# Fitting a minibinder to a Gryllus longicercus accessory gland protein

The site on this accessory gland protein from Gryllus longicercus posed a problem of mixed chemistry. Aliphatic and aromatic side chains lay among charged ones on its N-terminal helix, with a second helix and hydrophobic strand residues nearby. A binder had to cover nonpolar surface while leaving the charges access to partners or water.

Target sequence: MDIESIYAEFRDRERRSRNIIIHDLIEDPNLQIEQRSKMDKQVAESIVSKFTNDKCVVSTMRLGKLHQNNESSKSPERNKPRPMKVVLQNKEYALQILINKKKYKDEVKIGPDRTSQQRKHFAELLSNLEMAKKNGDTKKRIKYVNGIPTIIEVNEKKKTNTVNSQEN

Starting binder, 86 residues: MEGLSPEERRRALETMKTALGIVLNAIDAGVLKGSMDETQVKAVEQAFKNYSDEEKRLALVVAELQSDKSKSEVKRVYDKVVELLQ

Backbone model:
């Protein structure tokens, strides 16, 4: 950890803060790249319109490489739609959508544009939570505390009644 | 910190010093370890309320880049920032 890596991560998070990621959004493989991009932007604008009347979609981009499906493709993962990054005019639009995303949760999932470091940290916490469950500790969950993902214990009064002590 | 004016660089370093201090205090209070109870969660929430949003966001970066929660590593970077601000 050094000054430059800290600053680079900070700037990356600030840059991503006006973005959202839409998962499980179907792509039309029969369209040309340009037509597909125009269709994607139109769909993103339609989804965003559920949250605001403002015209705030700046651009869209599918993340990752599109593997052209040959007729013989059988893998379900090869048919999974690529995530779509939606760049919005500012971070306030992204926040509004992320706070209210339960309003539009039918077939697509909307999430924040996290850095690889943010994803790694959360994955480490999930791994620690799973290890605690294997050791019999099921009272833990992940909560964001001032934007920091943190493992906390759920202190329920019913748990004190059943602890391994007979009297205490 | 490429592309920053001398004034922008100094301001970024001052913000980083404050953010590193927030993390050092959080380590001392025990709120950046594996699991926390509700009392520790409330202590973290109080520790952040008196700082700017930028200082808090940068503190989040420092906390998440610290994989082993080492106070000595955070202190080392803090001292380097203080040196650069001389």

All structures and changes in binding described here were computed, and none was measured in the lab.

In the starting model, binder helix 3 laid Leu58, Val61, Val62 and Leu65 across the target's Ile6 and Phe10, with salt bridges alongside. Helices 1 and 4 covered the target's N-terminal end, and the loop around binder Met36 met a target strand. Each step mutated the best design so far, called the reference, and mutations were carried forward only when they improved the prediction.

## G34V/E64Q

At first pass, G34V/E64Q seemed neutral for predicted binding and was set aside. Binder Glu64, in helix 3, had formed a salt bridge with target Arg13 and both packed against and hydrogen-bonded to His121. Glutamine kept the His121 contacts and hydrogen-bonded to Arg13, suggesting that a neutral polar group of similar reach could serve. Binder loop position 34 made no consistent contact as glycine or valine.

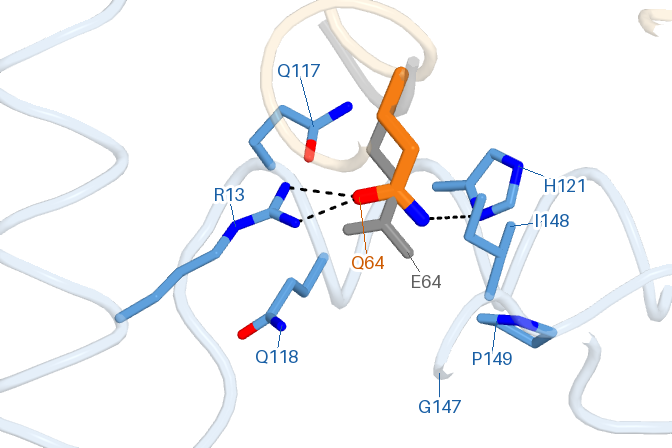
E64Q, with the old side chain in gray, the new one in orange and target residues, including Arg13 and His121, in blue. In every panel, a dashed line is a polar contact in that particular model; the text counts only contacts that most of the models share.

## R57A

Following R57A, the target was predicted to be bound about as well as by the reference, which stayed in place. Binder Arg57, in helix 3, had paired with target Glu14 but also sat near the like charge of Lys91. Alanine gave up both and touched target Phe10, while binder Glu64 lost its hydrogen bond to His121. The arginine's attraction and repulsion may have roughly cancelled.

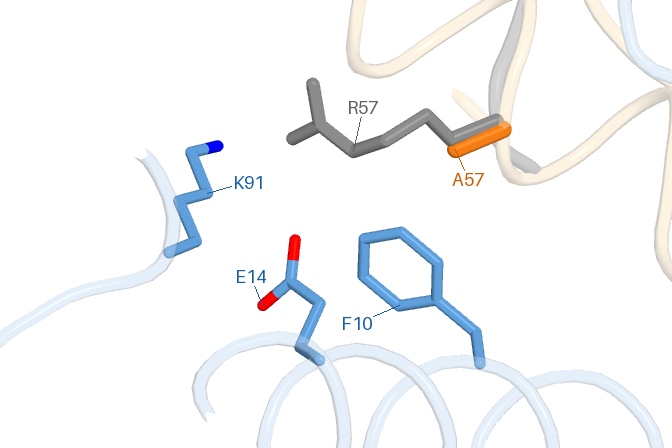
R57A beside target Phe10, Glu14 and Lys91.

## D37Y/R57S

Against the target, the D37Y/R57S variant performed far worse than the reference in the predictions and was discarded. It could not be placed reliably, so its contacts were unknown. Binder loop residue Asp37 had made no lasting contact, and losing the Arg57 salt bridge had been tolerated with alanine. Tyrosine may have disturbed the loop, or serine may have weakened helix 3, but the effects were not separated.

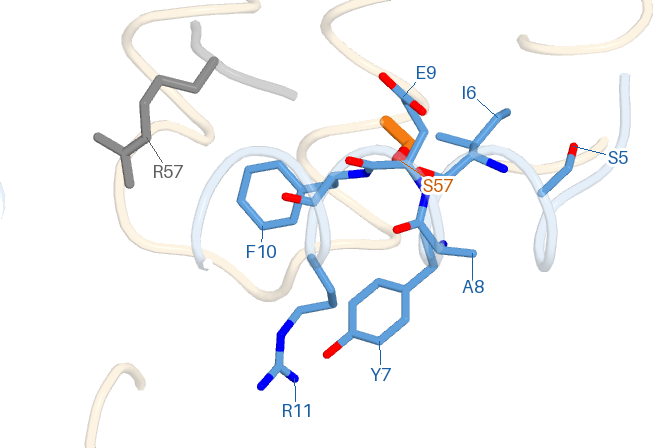
R57S in a superposition of the designs, with target Ile6, Tyr7, Phe10 and Arg11.

## V61L

Taken on its own, V61L appeared binding-neutral in the model and was not retained. Binder Val61 sat in helix 3 against target Ile6, Glu9, Phe10 and Arg13. Leucine kept all but Ile6, with which binder Leu65 also lost contact, while binder Glu38 gained a backbone hydrogen bond to target Ile151. A slightly larger aliphatic group apparently fitted without adding anything overall.

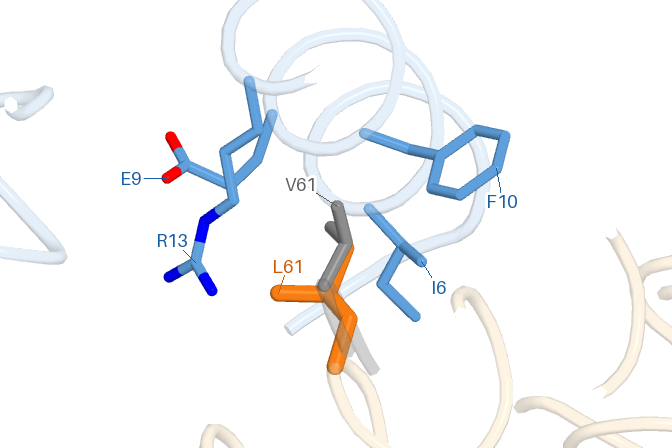
V61L among target Ile6, Glu9, Phe10 and Arg13.

## E73A

On a first look, E73A seemed to hurt predicted binding severely, and it was dropped. Binder Glu73, in helix 4, had rested against target Met1, and with alanine no dependable arrangement of the complex emerged. Glutamate's length and polar tip may have helped to seat the target's N-terminus in a way that a methyl group could not.

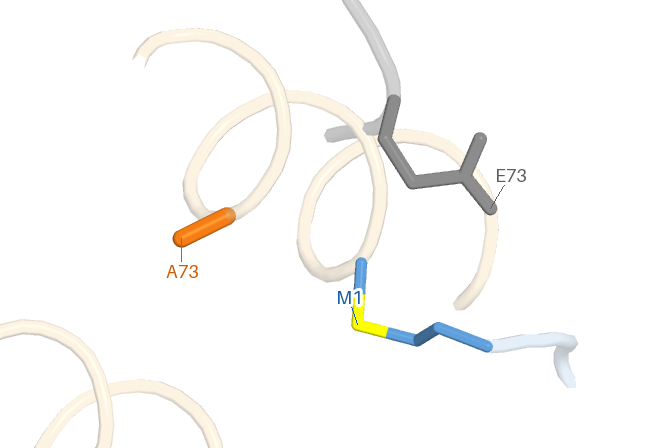
E73A in a superposition of the designs, with target Met1.

## E64D/E73F

With E64D/E73F, the target was expected to be bound less well than by the reference, so both glutamates stayed. Binder Asp64 preserved the links to target Arg13 and His121, and Phe73 still lay against target Met1. However, binder Arg76 and Val77 lost their contacts with that methionine, and binder Met16 left target Ile3. Either the shorter acid or the bulky ring could have shifted the fit around the N-terminus.

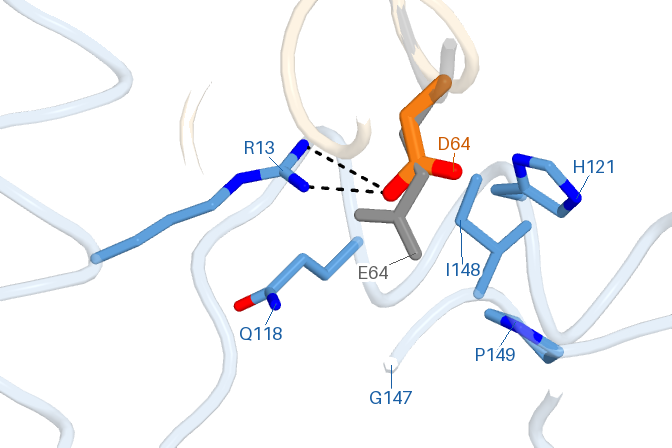
E64D near target Arg13, His121 and Ile148.

## G34A

The G34A variant performed on par with the reference in the modelled complex and was not taken forward. Glycine in this binder loop had no stable contact, and alanine only grazed target Ile151. Together with the earlier valine, this suggested a position peripheral to the interface.

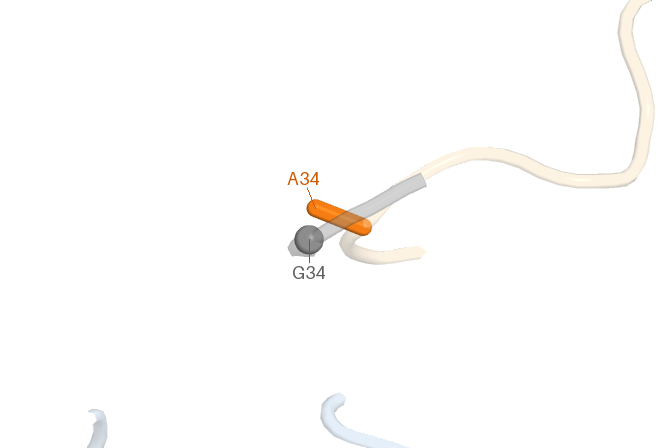
G34A, with no target residue near enough to be drawn.

## M1L/E45Y

Taken as a pair, M1L/E45Y appeared neutral for computed binding, leaving the reference unchanged. At the binder's N-terminus, leucine kept the backbone hydrogen bond to target Glu4 and the contact with Tyr7, but leaned on Glu4 instead of Ile3. In helix 2, Tyr45 settled against target Asn146, which glutamate had only brushed. A backbone bond needs no particular side chain, which may explain some of the tolerance.

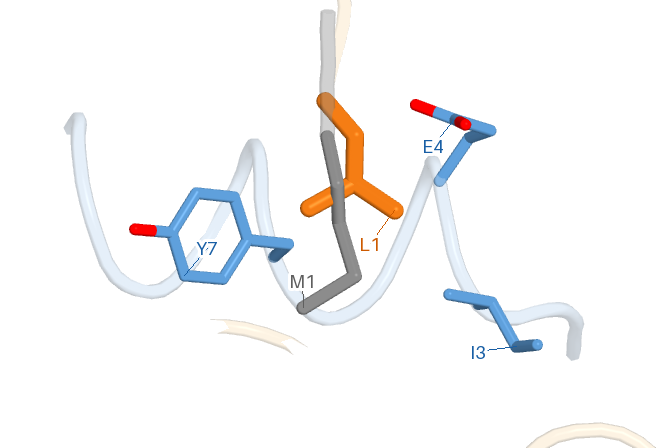
M1L beside target Ile3, Glu4 and Tyr7.

## V61Y

At first pass, V61Y seemed to weaken predicted binding, and valine was kept. The binder's tyrosine reached target Gln117 with a hydrogen bond but lost valine's contact with Phe10, and binder Leu65 no longer touched Gln117. Since leucine had retained Phe10 and been tolerated, this position probably suited aliphatic packing better than a long, polar-tipped ring.

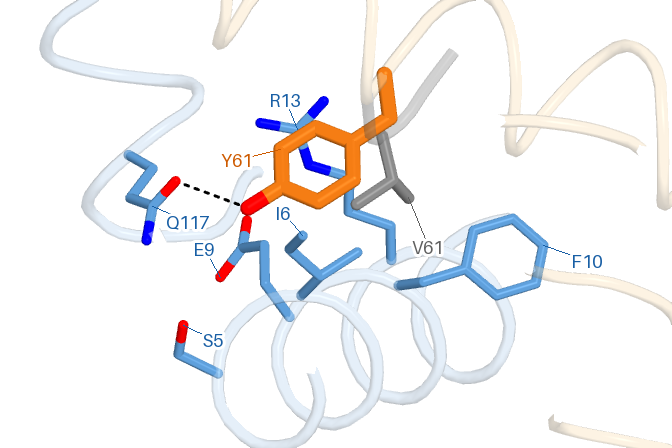
V61Y among target Ile6, Glu9, Phe10, Arg13 and Gln117.

## M36T/L65K

Following M36T/L65K, the target was predicted to be bound far more poorly than by the reference, and the pair was rejected. The variant had no reliable placement. Binder loop residue Met36 had lain on target Thr150 and shared a backbone hydrogen bond with Ile151, while Leu65 in helix 3 had covered target Ile6, Glu9 and Gln117. Burying lysine's charge beside Ile6 could have been costly, as could disrupting the strand contact with threonine, but neither was tested alone.

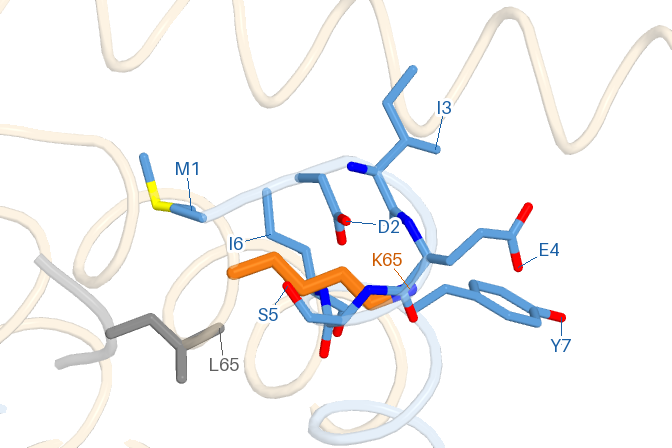
L65K in a superposition of the designs, with target residues Met1 through Tyr7.

## Q66M

Against the target, the Q66M variant was predicted to perform better, and it became the new reference. Binder Gln66, in helix 3, had scarcely reached target Met1, whereas methionine packed against it. A flexible nonpolar chain probably matched that neighbor better than an amide did. The gain came despite lost contacts elsewhere, including binder Leu4 with target Tyr7 and binder Val77 with target Met1.

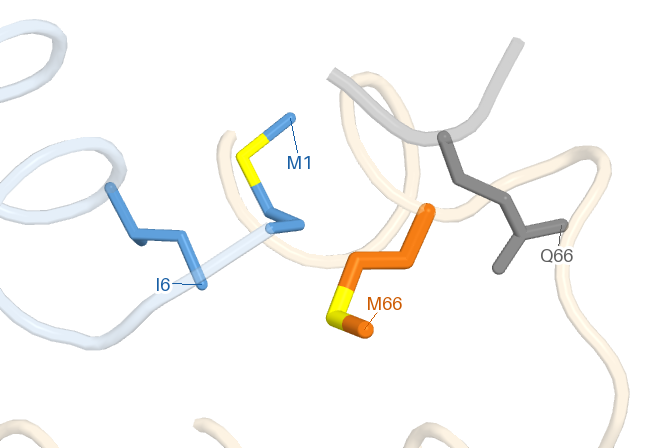
Q66M beside target Met1 and Ile6.

## M66F

By itself, M66F appeared to leave modelled binding about the same, so methionine remained. The binder's phenylalanine kept the contact with target Met1 and added Ile6. Either hydrophobic side chain seemed adequate, and the extra contact brought no clear benefit.

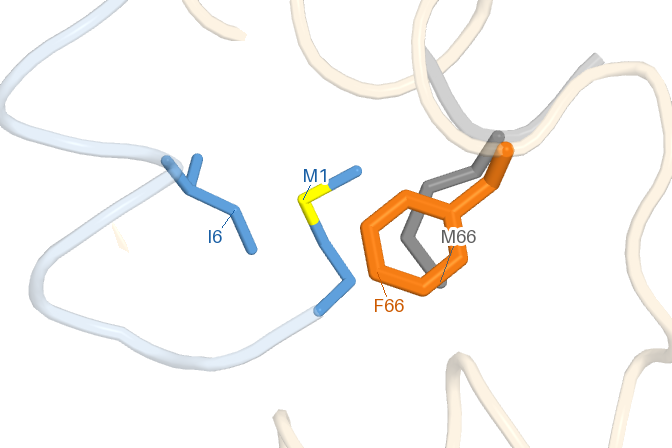
M66F beside target Met1 and Ile6.

## L4I/L58M

On a first look, L4I/L58M seemed to hurt predicted binding, and both leucines were kept. In the binder's N-terminal loop, Ile4 made fuller contact with target Tyr7, while Met58 in helix 3 lay on target Phe10 as leucine had. Contacts were also gained elsewhere, so they did not explain the decline.

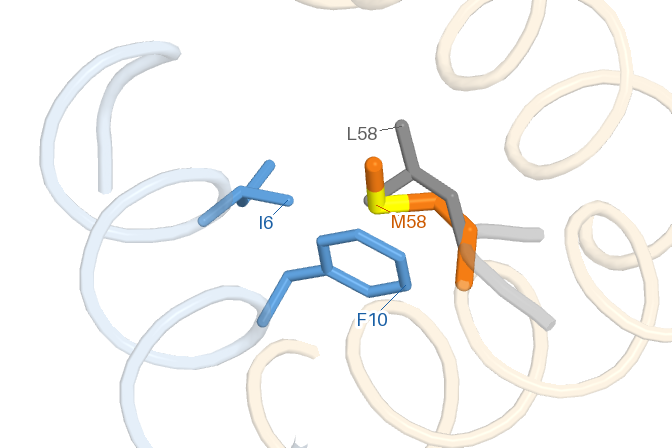
L58M next to target Ile6 and Phe10.

## L84I

After L84I, the target was expected to be bound about as well as by the reference, which was retained. Both isomers at this position in binder helix 4 only skimmed target Ile3, so moving the branch point probably mattered little.

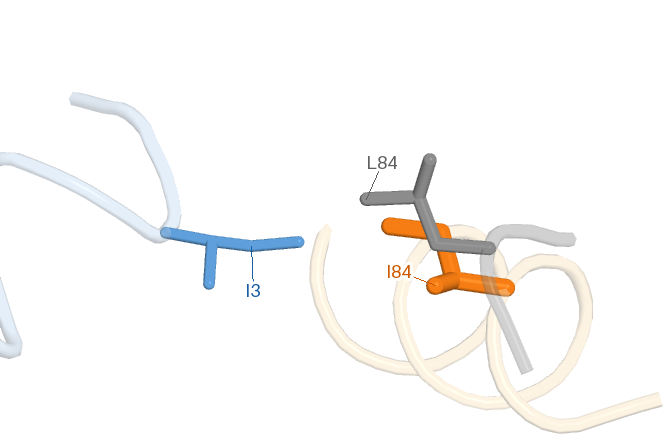
L84I near target Ile3.

## N25K/S70P

The N25K/S70P variant outperformed the reference in the predictions, and both mutations were carried forward. Neither binder position, 25 in helix 1 or 70 in a loop, held a steady target contact before or after. Elsewhere, binder Glu54 gained a salt bridge to target Arg11, Lys42 met target Val145 and Leu4 regained target Tyr7, while binder Ala12 and Met16 lost target Tyr7 and Ile6, respectively. Proline may have stiffened the loop before helix 4, but the effect appeared indirect and could not be assigned to either mutation.

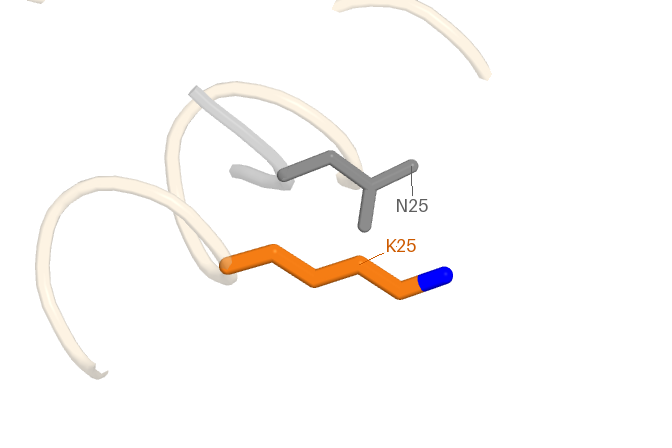
N25K in a superposition of the designs, with no target residue near enough to be drawn.

## The design with N25K/Q66M/S70P

The best design carried N25K/Q66M/S70P. It was predicted to bind far better than the starting binder, with a confidently modelled interface.

Final sequence: MEGLSPEERRRALETMKTALGIVLKAIDAGVLKGSMDETQVKAVEQAFKNYSDEEKRLALVVAELMSDKPKSEVKRVYDKVVELLQ

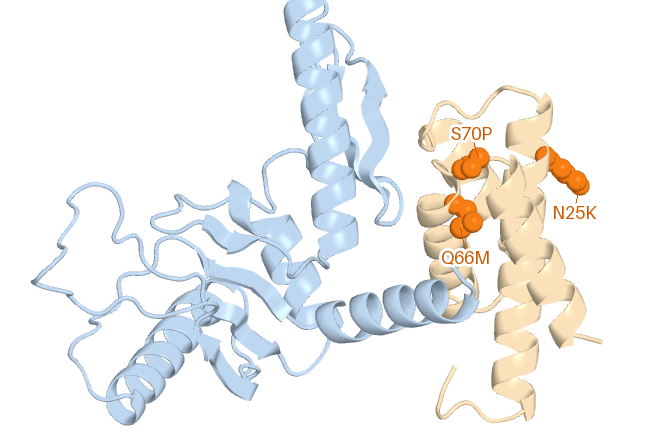
The whole complex, with the target in pale blue, the binder in pale orange and the N25K/Q66M/S70P side chains as orange spheres.

## What the predictions favored

The predictions favored a hydrophobic face on binder helix 3, with Leu58, Val61, Val62, Leu65 and Met66 covering target Met1, Ile6 and Phe10. Position 61 suited valine or leucine, and position 66 suited methionine or phenylalanine. Q66M was the only gain traced to a single mutation, although in the final model Met66 rested on target Ile6 rather than Met1.

Polar residues bordered this face. Binder Glu73 and Arg76 hydrogen-bonded to the backbone of target Met1, and glutamate or glutamine at binder position 64 served target Arg13 and His121. The binder's Arg57 salt bridge appeared dispensable, whereas Lys25 and Pro70 were favored together despite lying outside the interface.

The predictions argued against alanine at binder position 73 and tyrosine at 61. They also disfavored D37Y/R57S and M36T/L65K strongly, and E64D/E73F and L4I/L58M less severely, although those warnings applied only to the pairs.